The target was a MarR family winged helix-turn-helix transcriptional regulator from Pseudonocardiaceae.

Target sequence: MARQPKAPAPGSAGPTADQLAWAVHDLAVAIAEADVALSAALGTTTGDYLAVKHVLLRPGELGPVELGRLLGMSSGSATALVDRLAAAGHVVRLPHDHDRRRRVLLVSDGTRARLLAELERRAADIEDLARAYDDDQRRAITSFLGALAARHRARPGPRGRPGP

Starting minibinder sequence: GEPTPFQKELIRITVISRYLEFLPAKGPNADSDEAVEEVVEEVVEEAMAELGMTADETLAVLERRFPGRAKQIERVAARFRAR

Modelled complex:
Amino acid sequence: MARQPKAPAPGSAGPTADQLAWAVHDLAVAIAEADVALSAALGTTTGDYLAVKHVLLRPGELGPVELGRLLGMSSGSATALVDRLAAAGHVVRLPHDHDRRRRVLLVSDGTRARLLAELERRAADIEDLARAYDDDQRRAITSFLGALAARHRARPGPRGRPGP
Amino acid sequence: GEPTPFQKELIRITVISRYLEFLPAKGPNADSDEAVEEVVEEVVEEAMAELGMTADETLAVLERRFPGRAKQIERVAARFRAR
Repeated sequence: MARQPKAPAPGSAGPTADQLAWAVHDLAVAIAEADVALSAALGTTTGDYLAVKHVLLRPGELGPVELGRLLGMSSGSATALVDRLAAAGHVVRLPHDHDRRRRVLLVSDGTRARLLAELERRAADIEDLARAYDDDQRRAITSFLGALAARHRARPGPRGRPGP
Repeated sequence: GEPTPFQKELIRITVISRYLEFLPAKGPNADSDEAVEEVVEEVVEEAMAELGMTADETLAVLERRFPGRAKQIERVAARFRAR
């Protein structure tokens, strides 16, 4: 049992903070490229595709106003975006559960099936890669990625101020 | 094996989406206890056939998301237990 592991030899040391930063950057670019490919296959702009992702994860919870707020758009722009997505067959409007005069959004069956299949494929790749890591290593990776994502979400947009 | 937390989230999205698709198809009386119970039954049957879920697992997803439908969901649960 290795109670006090030796310092790694030069050239075999674990990743530096700089190496981690580059790895995160490369991953972000790779994910963005995959999303561009999906948006193109759906016939949407990448911005409109982001709207579809929000609706996908919160079925029947968002109306056009709430979606516009999430995307930083005016209510008129959000309505136009939803109209485009509905015309393309990606999103449908439904009556709200508790107030049937309010409309909420749902990703259509065909588009949902396609997007969930891709998410499932990505998750399977992660599961396969994760087999090379033990439980402590997986916890460390998960903790780091979660903390980093939280820092990004806490930041204001490009023209905003630092959040509280 | 057992679904991962990520796979459970995808299943949840599917079950909830199916409920929301089926409910408007019941027409002007879609909020009636009978219409809700029919839709819940349809979603459970489909999830058992297509997603490998049990009736109890599917009903739990629906009850968590739609707590205002707990009575209708419980009535459907009783029907599945009687089968």

Nothing here was measured; every structure and outcome is a computed prediction.

## Candidate 1: T4A

The model suggested that T4A left affinity about where it was. Neither threonine nor alanine at this binder loop position made steady contact with the target. The starting design remained the incumbent.

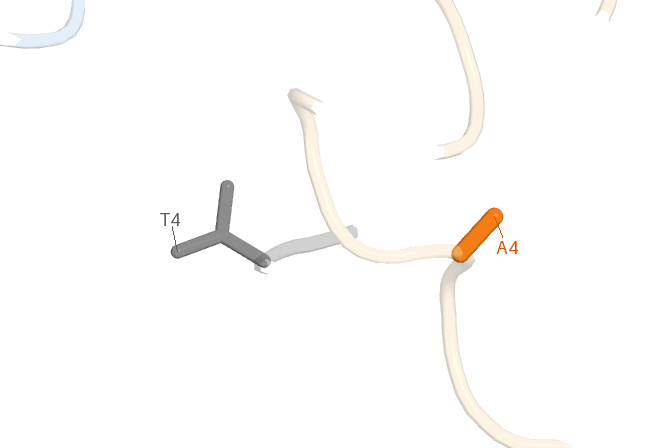
T4A, with the old binder overlaid on the new pose, old side chain gray and new orange; target residues, blue in close-ups, are too distant to appear. Only one of the repeated predictions is pictured each time, with dashes for its possible hydrogen bonds; some don't hold up in repeat predictions, and the text doesn't count them.

## Candidate 2: F6Y

With F6Y, the complex was predicted to form about as readily, and the incumbent stayed. Phe6, in binder helix 1, lay against target Leu119 and Ala123, whereas tyrosine kept only Ala123. Binder Arg12 also lost its hydrogen bond to the target's Leu57 backbone, apparently at little cost.

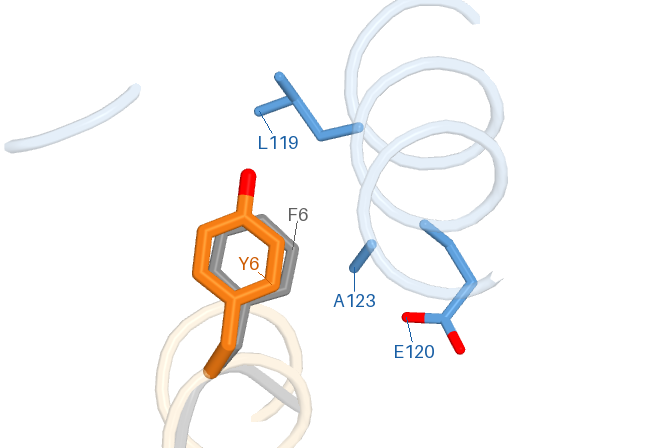
F6Y beside target Leu119, Glu120 and Ala123.

## Candidate 3: E21D

The computed effect of E21D on binding was essentially null, so it was not kept. Shortening this helix 1 acid removed its packing against target Leu106. It still formed a salt bridge with target Arg112 and still sat near the like-charged Asp109.

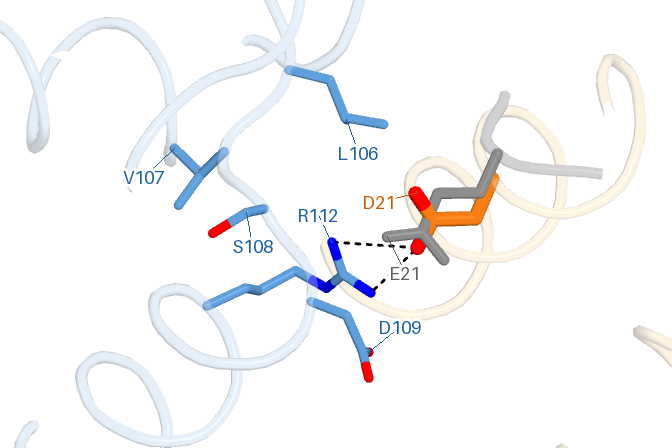
E21D with target Leu106, Asp109 and Arg112.

## Candidate 4: F6Q+E9D+L23I

Swapped into the incumbent, F6Q+E9D+L23I impaired predicted binding and was dropped. Along binder helix 1, Gln6 kept target Ala123 but lost Leu119, while positions 9 and 23 gave up glancing contacts with target Leu57 and Asp97, respectively. Small losses may have added up, but no substitution was isolated.

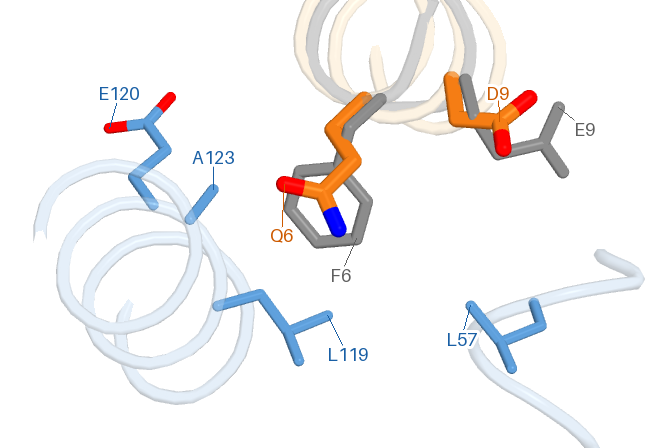
F6Q and E9D with target Leu57, Leu119, Glu120 and Ala123.

## Candidate 5: S17E+R18K+E21Q

S17E+R18K+E21Q was expected to weaken binding greatly, and the incumbent stood. Binder Glu17 gained a salt bridge to target Arg112 and packing against Pro59 and Leu106. However, binder Lys18 lost arginine's bridge to target Asp109, and binder Gln21 traded the bridge to target Arg112 for a hydrogen bond to Asp109. The new contacts apparently could not compensate.

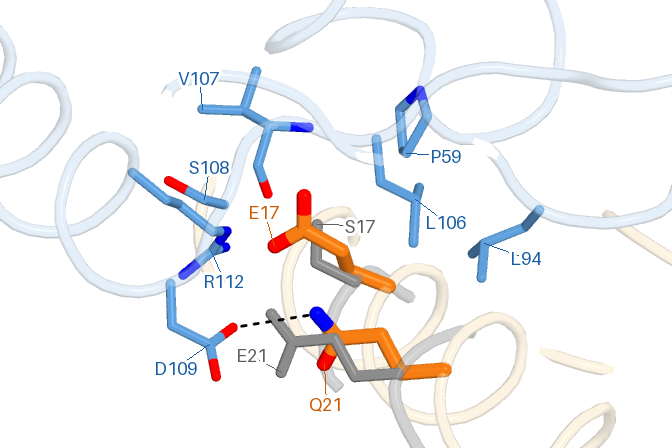
S17E and E21Q with target Pro59, Leu106, Asp109 and Arg112.

## Candidate 6: R18Y

For R18Y, the predicted binding call was much weakened relative to the incumbent, which stayed. The helix 1 salt bridge to target Asp109 vanished, and tyrosine only grazed target Arg112. Binder Arg12 also lost its hydrogen bond, and Glu21 its packing. Both losses had been tolerated earlier, pointing to the missing bridge as the likely cause.

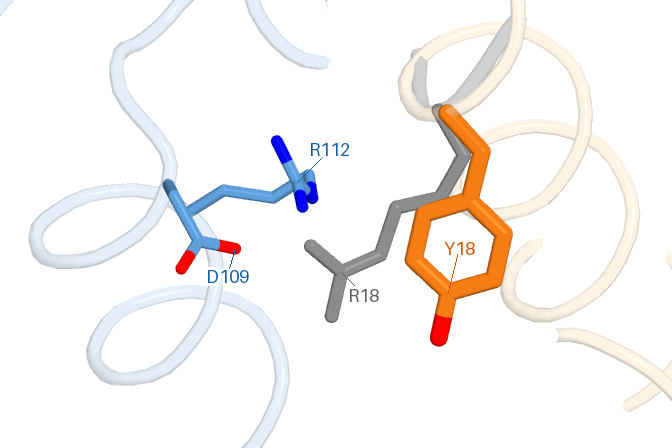
R18Y with target Asp109 and Arg112.

## Candidate 7: F6V+E21K+F66R

In the model, F6V+E21K+F66R left affinity roughly unchanged and was not adopted. Binder Val6 lost target Leu119, while binder Lys21 paired with target Asp109 instead of Arg112. In a binder loop, Arg66 hydrogen-bonded to target His98 and the Asp97 backbone. Gains and losses may have cancelled, and the target's neighboring acid and base seemed to offer position 21 a partner for either charge.

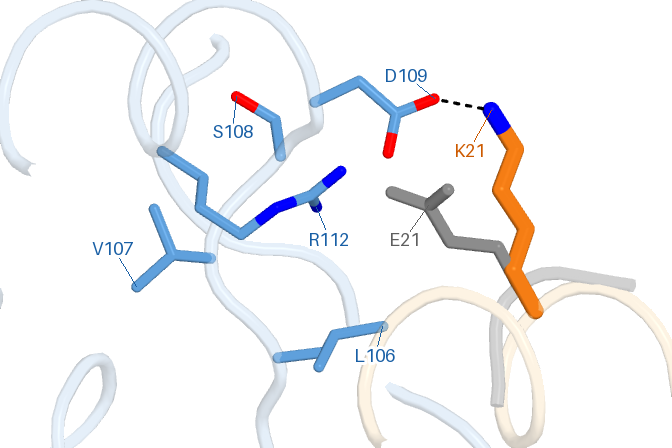
E21K with target Leu106, Asp109 and Arg112.

## Candidate 8: R18L

Upon R18L, the complex was predicted to form far less readily, so binder Arg18 stayed. Leucine made no lasting target contact and could not replace the bridge to target Asp109. Lysine and tyrosine had lost it too, suggesting that arginine's reach and guanidinium group mattered along with its charge.

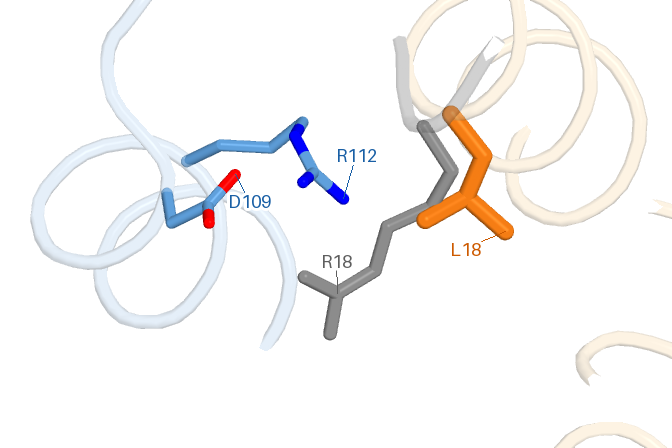
R18L with target Asp109 and Arg112.

## Candidate 9: S17A

S17A had no appreciable effect on computed binding and was not carried forward. Alanine rested against target Arg112 as serine had, so this helix 1 hydroxyl seemed dispensable. Binder Arg12 again lost its hydrogen bond without evident penalty.

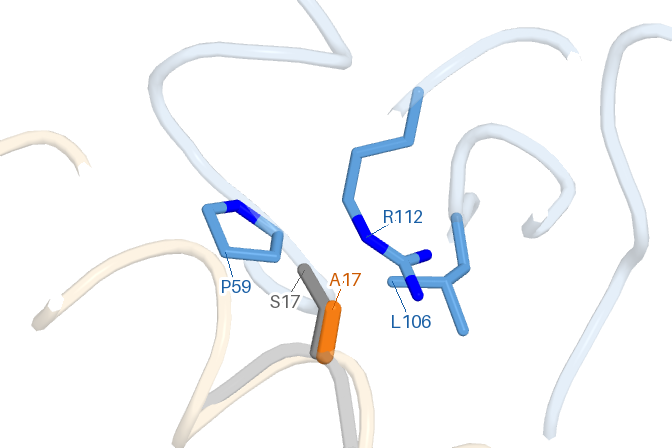
S17A with target Pro59, Leu106 and Arg112.

## Candidate 10: I16E+L23K+G68P

Introduced together, I16E+L23K+G68P boosted predicted binding, and this candidate became the incumbent. Where leucine had only brushed target Asp97, binder Lys23 packed against it, formed a salt bridge and hydrogen-bonded to its backbone, despite the nearby positive charge of target Arg100. Pro68, in a binder loop, reached target His98 as glycine had not. Binder Glu16 kept contact with target Pro59 but brought a like charge near Glu61.

Elsewhere, binder Tyr19 engaged target Asp97, binder Ile13 gained target Leu56, and binder Glu21 lost target Leu106. A fuller hold on the Asp97 loop plausibly explained the gain, though no single substitution could be credited.

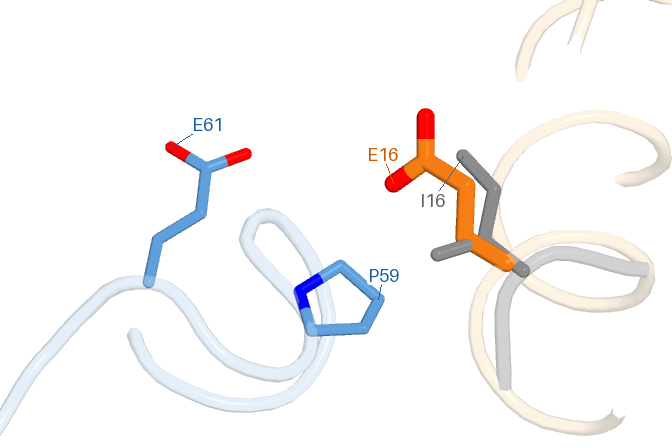
I16E with target Pro59 and Glu61.

## Candidate 11: R69K

The expectation for R69K was weaker binding, and it was set aside. Arg69, in a binder loop, had held target Asp97 by a salt bridge and a backbone hydrogen bond, and lysine kept neither. Binder Tyr19 also let go of Asp97, and binder Lys23 lost its hydrogen bond there, suggesting that these contacts supported one another.

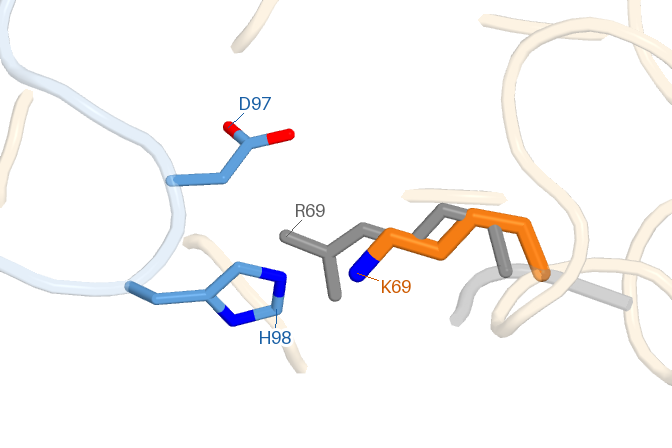
R69K with target Asp97 and His98.

## Candidate 12: R65N

For R65N, the computed call was binding sharply weakened relative to the incumbent, which was retained. From binder helix 3, Arg65 had hydrogen-bonded to the backbone of target Pro59 and Gly60 while packing and pairing with Glu61. Asparagine lost all of this, probably because it was too short and uncharged.

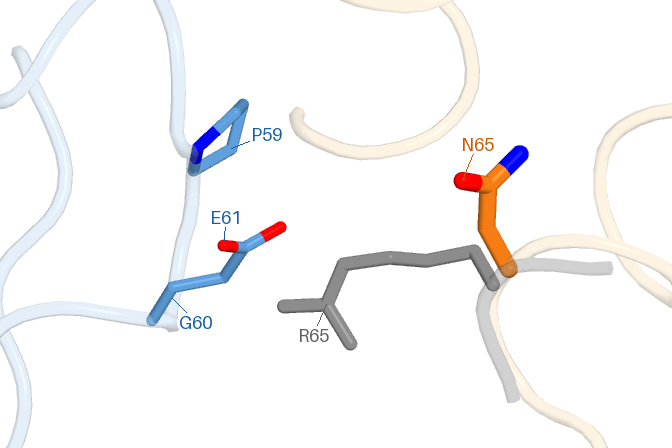
R65N with target Pro59, Gly60 and Glu61.

## Candidate 13: E16P+E21D+F66Y

The model suggested that E16P+E21D+F66Y left affinity far lower, and the candidate was discarded. Its placement on the target was too uncertain to show what became of the contacts with target Pro59, Arg112 and Asp97. Proline lacks a backbone amide hydrogen and may have disrupted helix 1, but it was not tested alone.

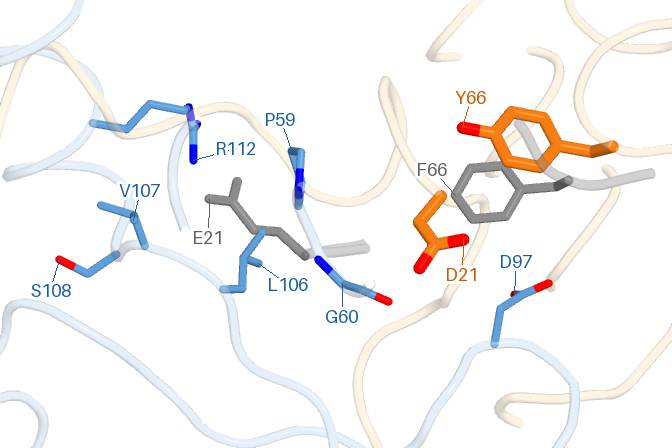
E21D and F66Y, overlaid on the earlier design's pose, with target Pro59, Asp97, Leu106 and Arg112.

## Candidate 14: I13V+E16S+K23Q

With I13V+E16S+K23Q, the modelled complex formed less readily, leaving the incumbent in place. Binder Val13 preserved packing against target Leu56, Leu57 and Leu116, but binder Ser16 scarcely reached target Pro59. Binder Gln23 and Tyr19 both lost target Asp97, and binder Arg65 no longer packed against target Glu61. A looser hold on these target loops was a likely cause, although the substitutions were not separated.

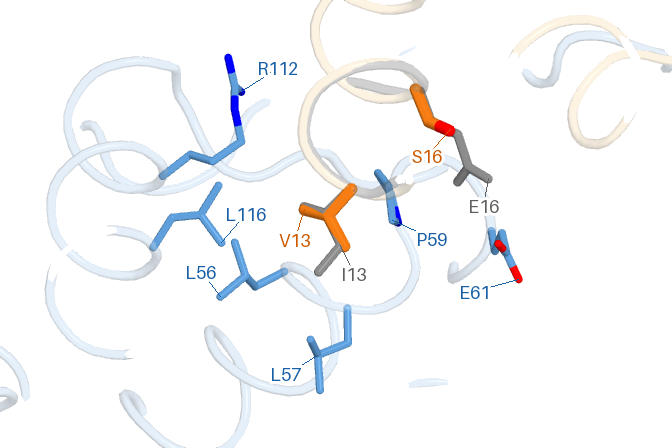
I13V and E16S with target Leu56, Leu57, Pro59, Glu61 and Leu116.

## Candidate 15: P24K

The predicted effect of P24K on binding was favorable, and it joined the incumbent. Binder Pro24 had made no steady contact, and lysine only skimmed target Arg93 and Leu94. Binder Glu21 gained packing against target Leu106 and Asp109 but lost its bridge to Arg112. These contacts did not clearly explain the gain; removing proline from helix 1 may have helped.

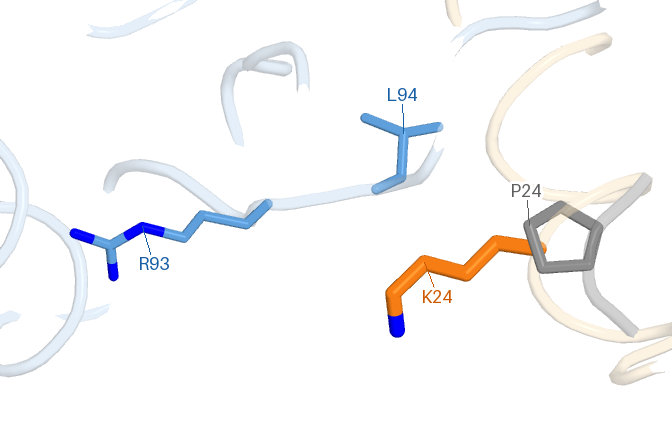
P24K with target Arg93 and Leu94.

## Final design

The best design carried I16E+L23K+P24K+G68P. It was predicted to bind far better than the starting design, with a confidently modelled interface.

Final sequence: GEPTPFQKELIRITVESRYLEFKKAKGPNADSDEAVEEVVEEVVEEAMAELGMTADETLAVLERRFPPRAKQIERVAARFRAR

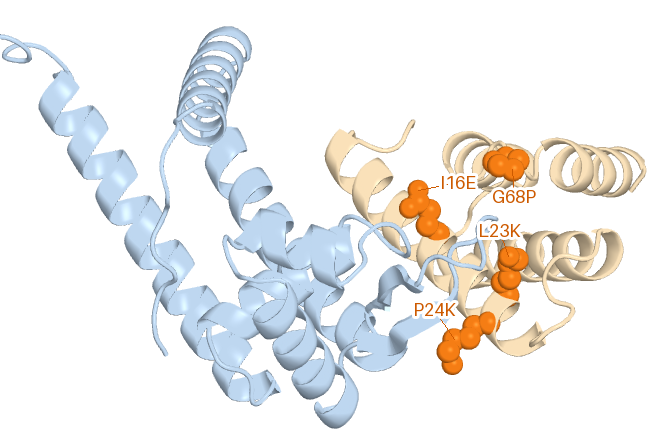
The final complex, target pale blue and binder pale orange, with side chains that differ from the start as orange spheres.

## What the predictions favored

The predictions favored arginine at binder positions 18, 65 and 69, paired with target Asp109, Glu61 and Asp97, respectively. Every replacement tried there accompanied a loss, even lysine at 18 or 69. The better designs also surrounded target Asp97 and His98 with binder Tyr19, Lys23, Phe66 and Pro68, and lysine was preferred to proline at 24.

Nonpolar packing came from binder Phe6 and Leu10 against target Leu119, binder Ile13 against target Leu56, Leu57 and Leu116, and binder Leu20 against target Pro59, Leu94 and Leu106. Binder positions 4, 6, 17 and 21 tolerated modest changes. The predictions argued against replacing the anchoring arginines and, less certainly, against a neutral residue at 23 or a proline within helix 1.